An exposed leucine sits on one helix of a helix-turn-helix protein from Rhodocyclales, offering a small greasy patch on a surface otherwise rich in arginines and other polar side chains. That protein, or possibly one domain of it, is our target, and the binder is a helical miniprotein of 75 residues. All the structures and outcomes below come from prediction, and none from experiment.

The target sequence: MSPAQVLLRAQRAAGKTLTQIAAEIGYSRTAVSLYQGGKYDRDAARLEAAIVRAYDRRVCPHLGESVEPELCVRKALAPKPFGGSARLTWWMRCQGCAHRPEES

The starting binder: SSPRLEELVRRAIRHLLEDEAAGLRELARELRREGGRASSREIRSAVDYLFGDDADEKDEMVERIARIDEEIYAQ

The two are predicted to dock like this:
Amino acid sequence: MSPAQVLLRAQRAAGKTLTQIAAEIGYSRTAVSLYQGGKYDRDAARLEAAIVRAYDRRVCPHLGESVEPELCVRKALAPKPFGGSARLTWWMRCQGCAHRPEES
Amino acid sequence: SSPRLEELVRRAIRHLLEDEAAGLRELARELRREGGRASSREIRSAVDYLFGDDADEKDEMVERIARIDEEIYAQ
């Protein structure tokens, strides 16, 4: 089973619908459904890369635990926070982090 | 699933990936037997082949294909 198939099935097991997954990776629900079933009858490399980019976990240096890339998008690409120093410290660590996502 | 079924659905997959409704229409057309209607058993088999791992939508897909077959037949 490919890494992308493993990640896709893990998202399904965690309770995400195929509709949610499709929206998150930029594909139609039908494409994701056919891919899940091994019926994606074209080169899947771009779709697989999108799945990996969206869901391949990494260790967050700030939290010291494994996280999904979605957390990195929410934290690193958010505006610089105002208020409590803990939020600012986390945000600042994300700006220099190897896991910082590319802006779209 | 049979080799015939796999060949039929392979042609529909191209359309499904571009436009789901067009792909389901193509599948309905491919499943029609001489004599004018798609078999309920063949519709279920095609859906099980294509979407067998998609427990949330299998029954809806069968119903959609059956409706399309009825619309084509009524033309």

The leucine is the target's L34. In the starting model it is surrounded by the binder's L16 and L17 from helix 1, L50 from helix 3 and F51 from the following loop. Nearby, the binder's acidic D53, D54, D56 and E57 pair with the target's R9, R12 and R29. Each mutant is built on the current lead, the best design so far, and compared with it.

What does R10I do in the binder's first helix? It ranks worse. R10 only grazes the target's D41, yet with isoleucine there the model cannot settle on a binding pose. A positive charge near that aspartate may help, or the helix may prefer a long polar residue, but so faint a contact explains little.

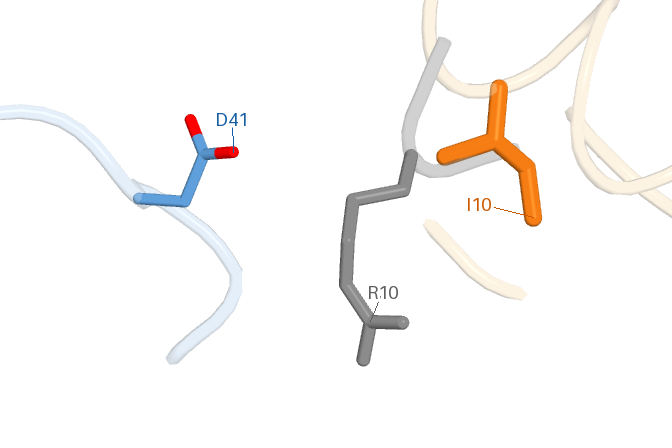
R10I near the target's D41, with the old side chain in gray, the new one in orange and target residues in blue. Here and below, any dashes link polar atoms that lie close in one sampled model; only those that persist from model to model count as bonds in the text.

How does the pair V9A/L16H fare? It is predicted to bind far more weakly. V9 has no lasting contact with the target, whereas L16 rests against the target's L34, and the mutant has no reliable placement. A polar histidine beside that leucine is the natural suspect, though this mutant cannot separate the two changes.

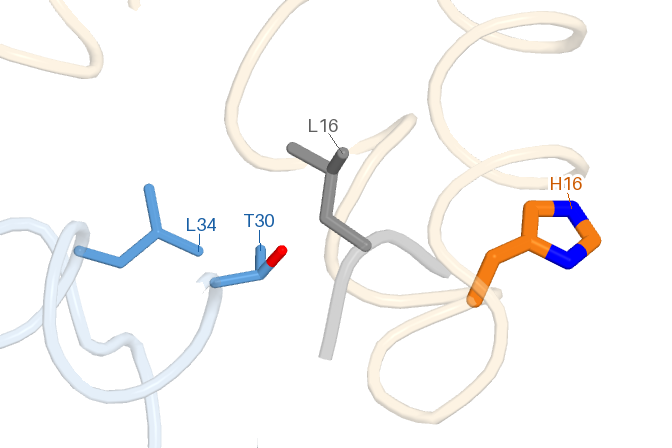
L16H laid onto the earlier design's pose, with the target's T30 and L34.

What about E57L, in helix 4? This mutant outperforms the starting design in silico and becomes the current lead. The glutamate lay along the target's R29 and formed a salt bridge with it. Leucine gives up the bridge, keeps the packing and also reaches the target's L18. An arginine has a hydrocarbon stem beneath its charged tip, so that stem and L18 plausibly make a good seat for a nonpolar residue.

The rest of the binder adjusts too. D54 gains a salt bridge to the target's R12, L16 a backbone hydrogen bond to T30, and E18 a contact with R42. Meanwhile I13 stops packing on the target's D41, and E20 loses its hydrogen bond to T30.

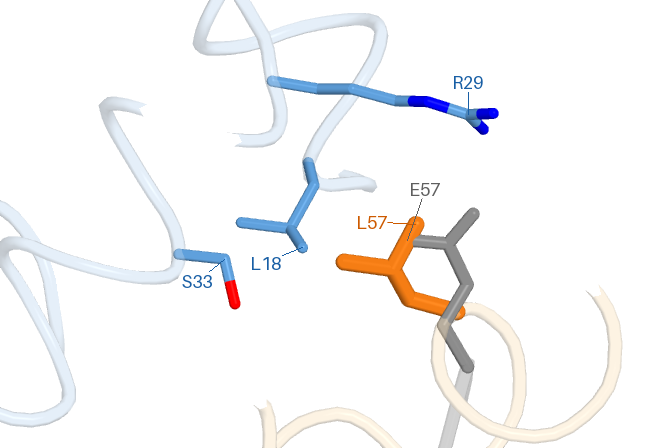
E57L with the target's L18, R29 and S33.

What happens with two new arginines, L17R/E60R? The result is far inferior by the score. In the lead, the binder's L17 nestles among the target's A31, L34, Y40 and R42, and its E60 pairs with the target's R29. The mutant yields no trustworthy pose. Either change could be responsible, since one puts a charge in a largely nonpolar pocket and the other turns an attraction into a likely repulsion.

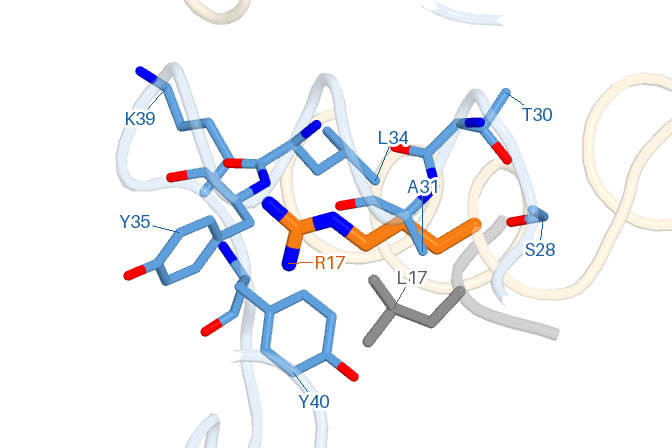
L17R overlaid on the earlier pose, among target residues including A31, L34 and Y40.

And with two acids, L17E/Y49D? Binding is predicted to be greatly impaired. L17 is again taken out of its pocket, and the binder also loses the Y49 ring that lies against the target's K39. No definite complex emerges. Although the target's R42 and K39 are positive, these sites may value nonpolar surface more than an opposite charge.

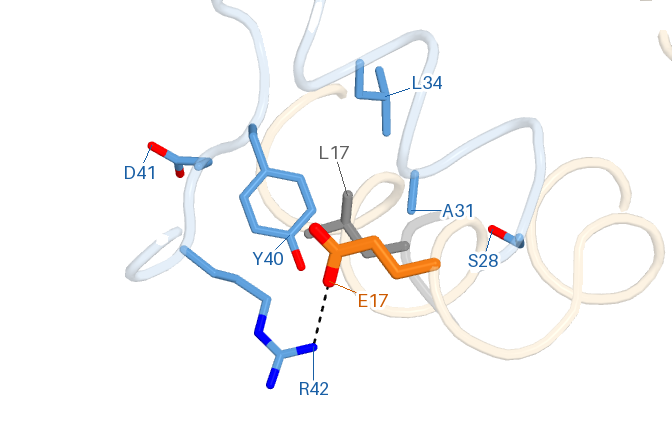
L17E with the target's A31, L34, Y40 and R42.

Does E18D, a side chain shorter by one carbon, matter? The ranking is about the same, so the lead stays. The binder's E18 both leans on the target's R42 and forms a salt bridge with it, and aspartate keeps only the bridge. The binder's L16 and E20 also lose contacts with the target's T30, at no evident cost. Either acid seems to serve here.

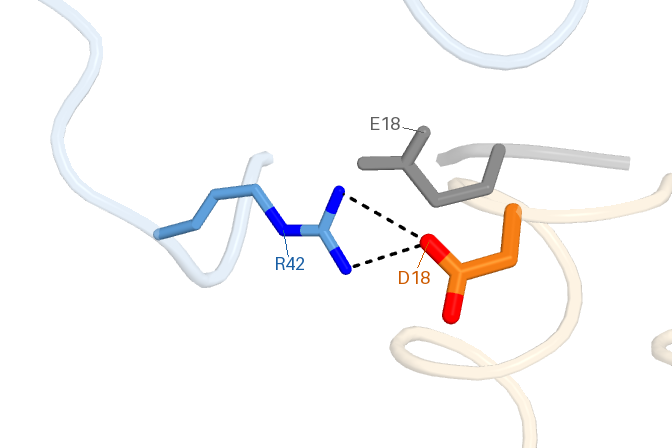
E18D beside the target's R42.

Where does E20D/Y49I land? It ranks much worse. The binder's E20, in helix 2, pairs with the target's R29 and touches T30, while Y49 lies on K39. With both replaced, the docking becomes uncertain. Aspartate may lack the reach, or branched isoleucine may be a poor substitute for a flat ring, and the two effects cannot be told apart.

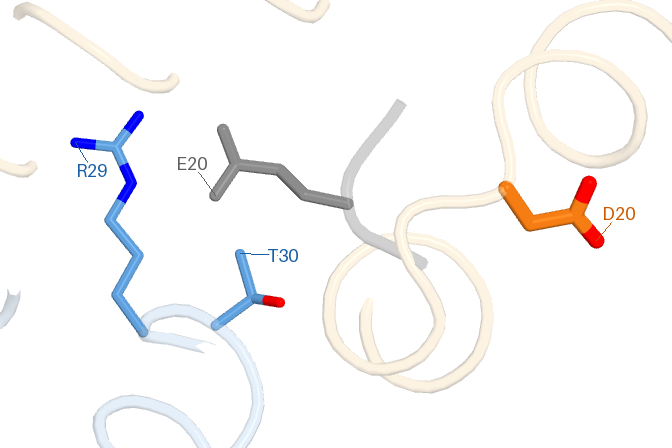
E20D placed on the earlier pose, next to the target's R29 and T30.

What comes of I13R/Y49D? It underperforms badly in silico. The binder's I13 only brushes the target's L34, K39 and D41, and the mutant has no dependable pose. Arginine might crowd this spot or repel K39. However, Y49D also appeared in an earlier large loss, so removing the tyrosine could account for the result.

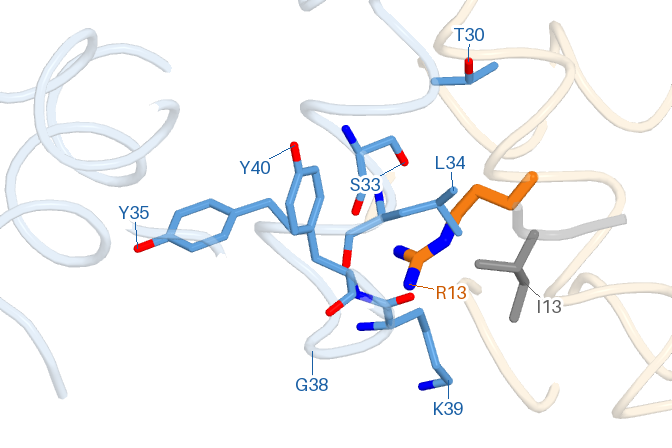
I13R superimposed on the earlier pose, with target residues including L34, K39 and Y40.

How does R10K compare? Predicted binding is essentially unchanged, and the mutation is not kept. Lysine skims the target's D41 just as arginine does. Taken with R10I, this suggests that the position likes a long, positive side chain without needing arginine in particular.

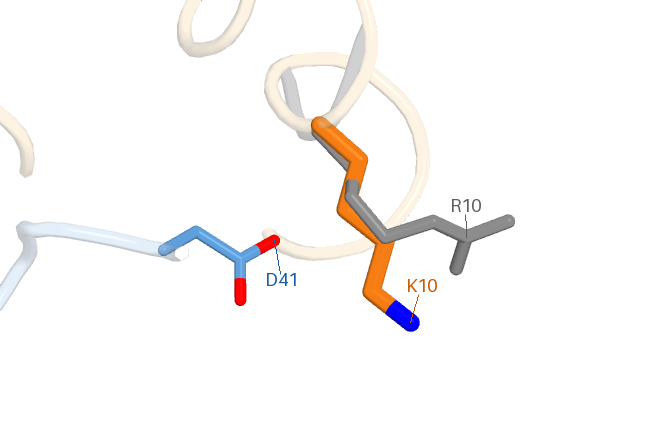
R10K near the target's D41.

What is the effect of E20P/E60R? The mutant is predicted to bind much more weakly. Both of these binder glutamates form salt bridges with the target's R29, and after their replacement the model finds no convincing arrangement. Lost charge pairing is a likely cause. Proline, which lacks a backbone NH, may also disturb helix 2.

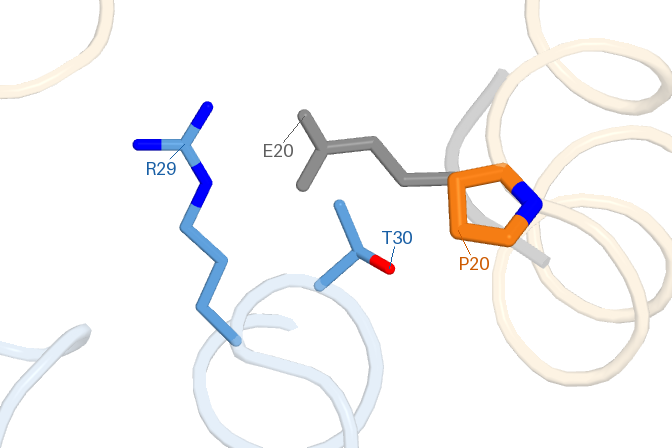
E20P mapped onto the earlier pose, with the target's R29 and T30.

What does V9A/G52P bring? It is superior by the score, and both mutations pass into the new lead. Position 9 stays clear of the target as either valine or alanine. In the binder's loop, G52 had no lasting contact, but proline settles against the target's G37. A glycine leaves its backbone open for a ring to cover, and proline may also stiffen the loop, though neither mutation is tested alone.

Elsewhere, the binder's I13 now packs on the target's K39 and D41, and Y49 regains a backbone hydrogen bond to K39. L16 loses its contact with L34 and its hydrogen bond to T30, and E18 no longer leans on R42. The presence of V9A here also casts more suspicion on L16H in the earlier pair.

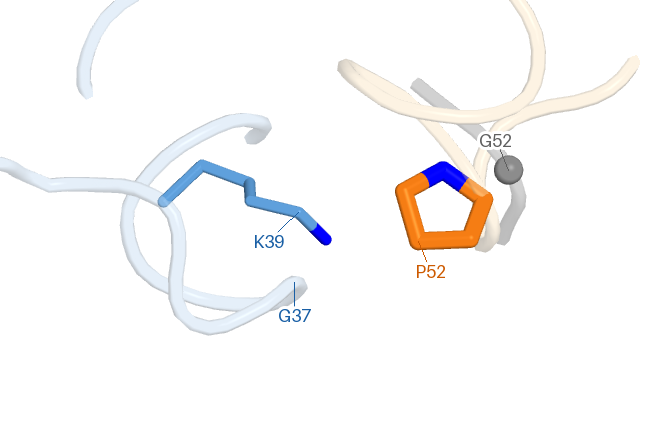
G52P with the target's G37 and K39.

What difference does Y49W make? It ranks level with the current lead, which stands. Tryptophan preserves both the packing on the target's K39 and the backbone hydrogen bond. Either aromatic ring can apparently lie along the lysine's stem, and the larger one adds no clear benefit.

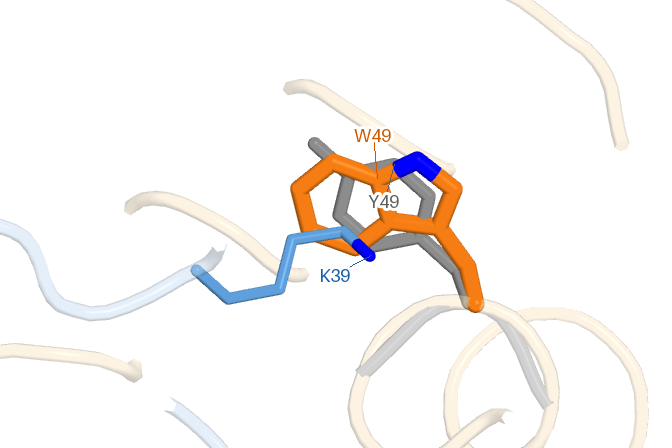
Y49W against the target's K39.

How about L16F? In silico the two designs perform alike, so leucine stays. L16 now rests on the target's T30, and phenylalanine does the same while adding a backbone hydrogen bond. The binder's E20 gains packing on T30 and its D53 a hydrogen bond to the backbone of G37, while I13 slips off K39. The position appears to have room for a larger hydrophobic residue.

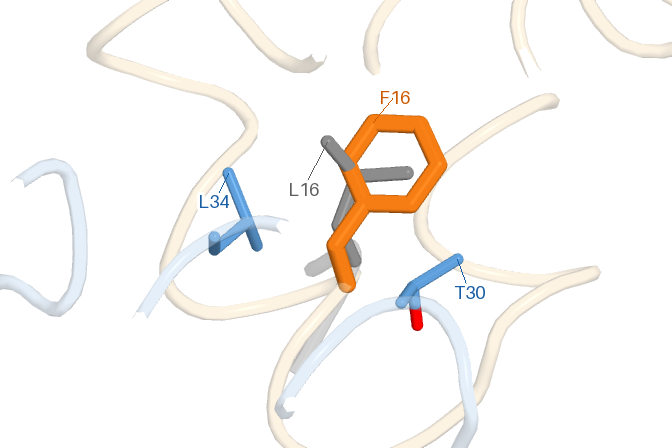
L16F with the target's T30 and L34.

What follows from L50E, in helix 3? It is predicted to impair binding severely. The binder's L50 packs directly on the target's L34, and with glutamate the complex is no longer well defined. Burying a carboxylate against a leucine would strip away its water with little in return.

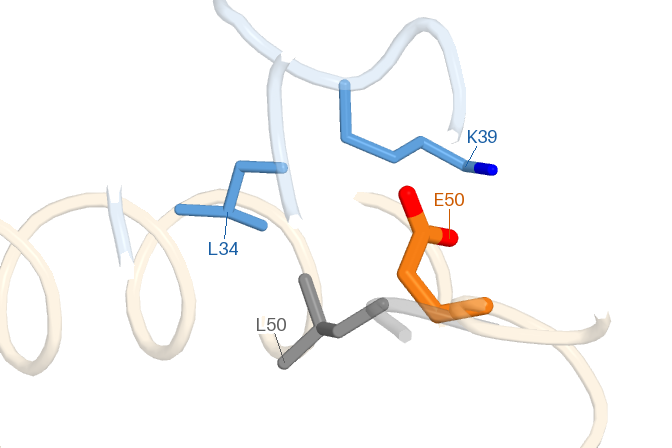
L50E shown on the earlier pose, with the target's L34 and K39.

And L50A at the same position? This too ranks far worse. Alanine scarcely reaches the target's L34 and K39. The binder also loses the packing of I13 on D41 and of L16 on T30, along with the E20 bridge to R29, and a new bridge from its R14 to the target's D41 does not compensate. Since alanine carries no charge, position 50 seems to need nonpolar bulk.

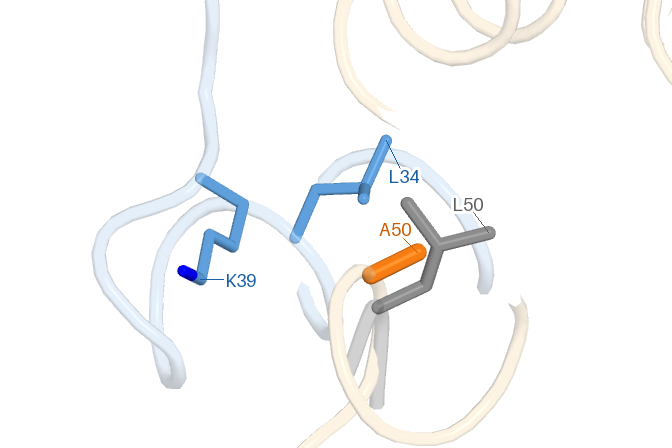
L50A with the target's L34 and K39.

How does the neighboring F51E turn out? It underperforms the lead by a wide margin in silico. The binder's F51 spreads over the target's T30, S33 and L34, and the mutant cannot be placed with any certainty. Glutamate probably fails to replace that broad cover and brings a charge up to the same leucine.

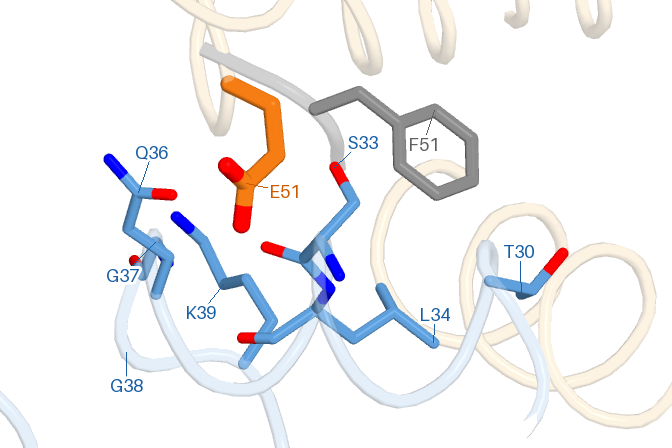
F51E set onto the earlier pose, with target residues including T30, S33 and L34.

What do we get from P52K/E60D? The pair is markedly inferior by the score. Lysine loses proline's contact with the target's G37, while the aspartate still bridges to R29. The binder's L16, E20 and D53 also lose contacts with T30, R29 and Q36, respectively. The surviving bridge points toward the proline as the costlier loss, but the shorter acid could contribute by shifting the binder.

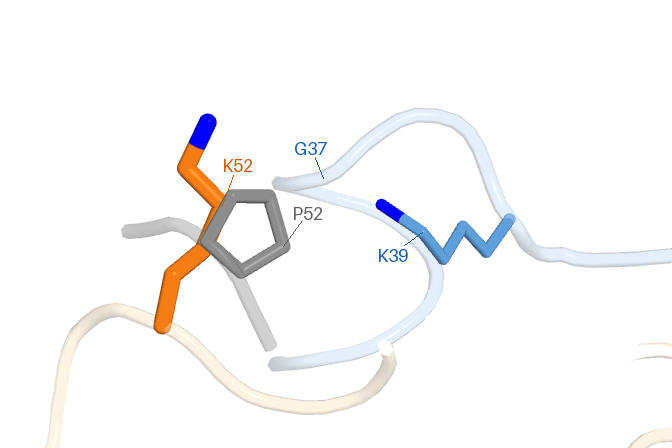
P52K with the target's G37 and K39.

What does D53G do to the loop? It is predicted to bind more weakly. The binder's D53 rests on the target's Q36, whereas glycine makes only a glancing contact with R12, and the binder's L57 comes away from the target's L18. Added flexibility and one less negative charge near the target's arginines may both play a part.

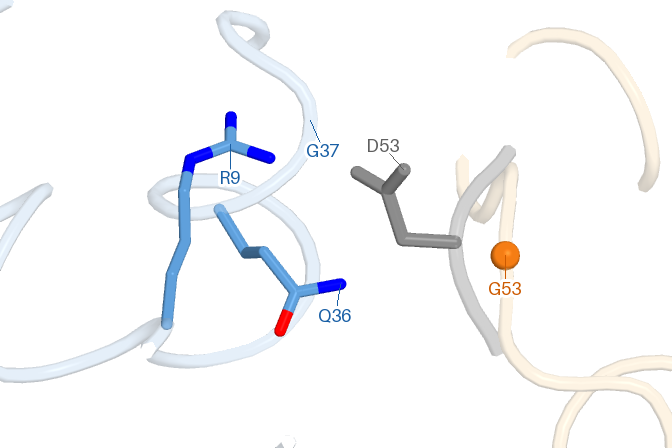
D53G with the target's R9, Q36 and G37.

The best design overall is V9A/G52P/E57L, which ranks far better than the start and has a confidently predicted interface.

Its sequence: SSPRLEELARRAIRHLLEDEAAGLRELARELRREGGRASSREIRSAVDYLFPDDADLKDEMVERIARIDEEIYAQ

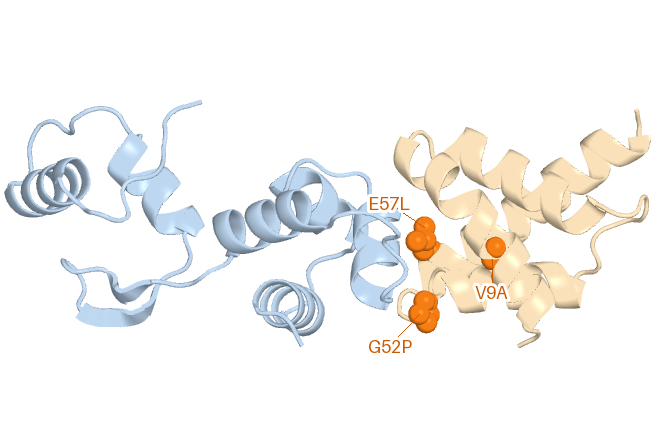
The final complex, with the target in pale blue, the binder in pale orange and side chains that differ from the start as orange spheres.

For this target, the predictions favor a binder that covers L34 with large nonpolar side chains. The clearest cases are the binder's L50 and F51, where a charge at either, or a small residue at 50, is very costly. They also favor leucine at 57, against the target's L18 and the stem of R29. Position 16 accepts leucine or phenylalanine, and position 49 tyrosine or tryptophan. Mutants with paired changes suggest, less firmly, keeping L17 in its pocket, I13 beside K39 and P52 over G37.

Around that core, the models favor acids facing the target's arginines, with the binder's E20 and E60 at R29 and its D54 at R12. D53 is worth keeping against Q36, as is arginine or lysine at position 10. What they disfavor is charge in the nonpolar center, glycine at 53 and, probably, a positive residue at 60. Even so, E57L shows that a salt bridge at this site can be worth trading for closer packing.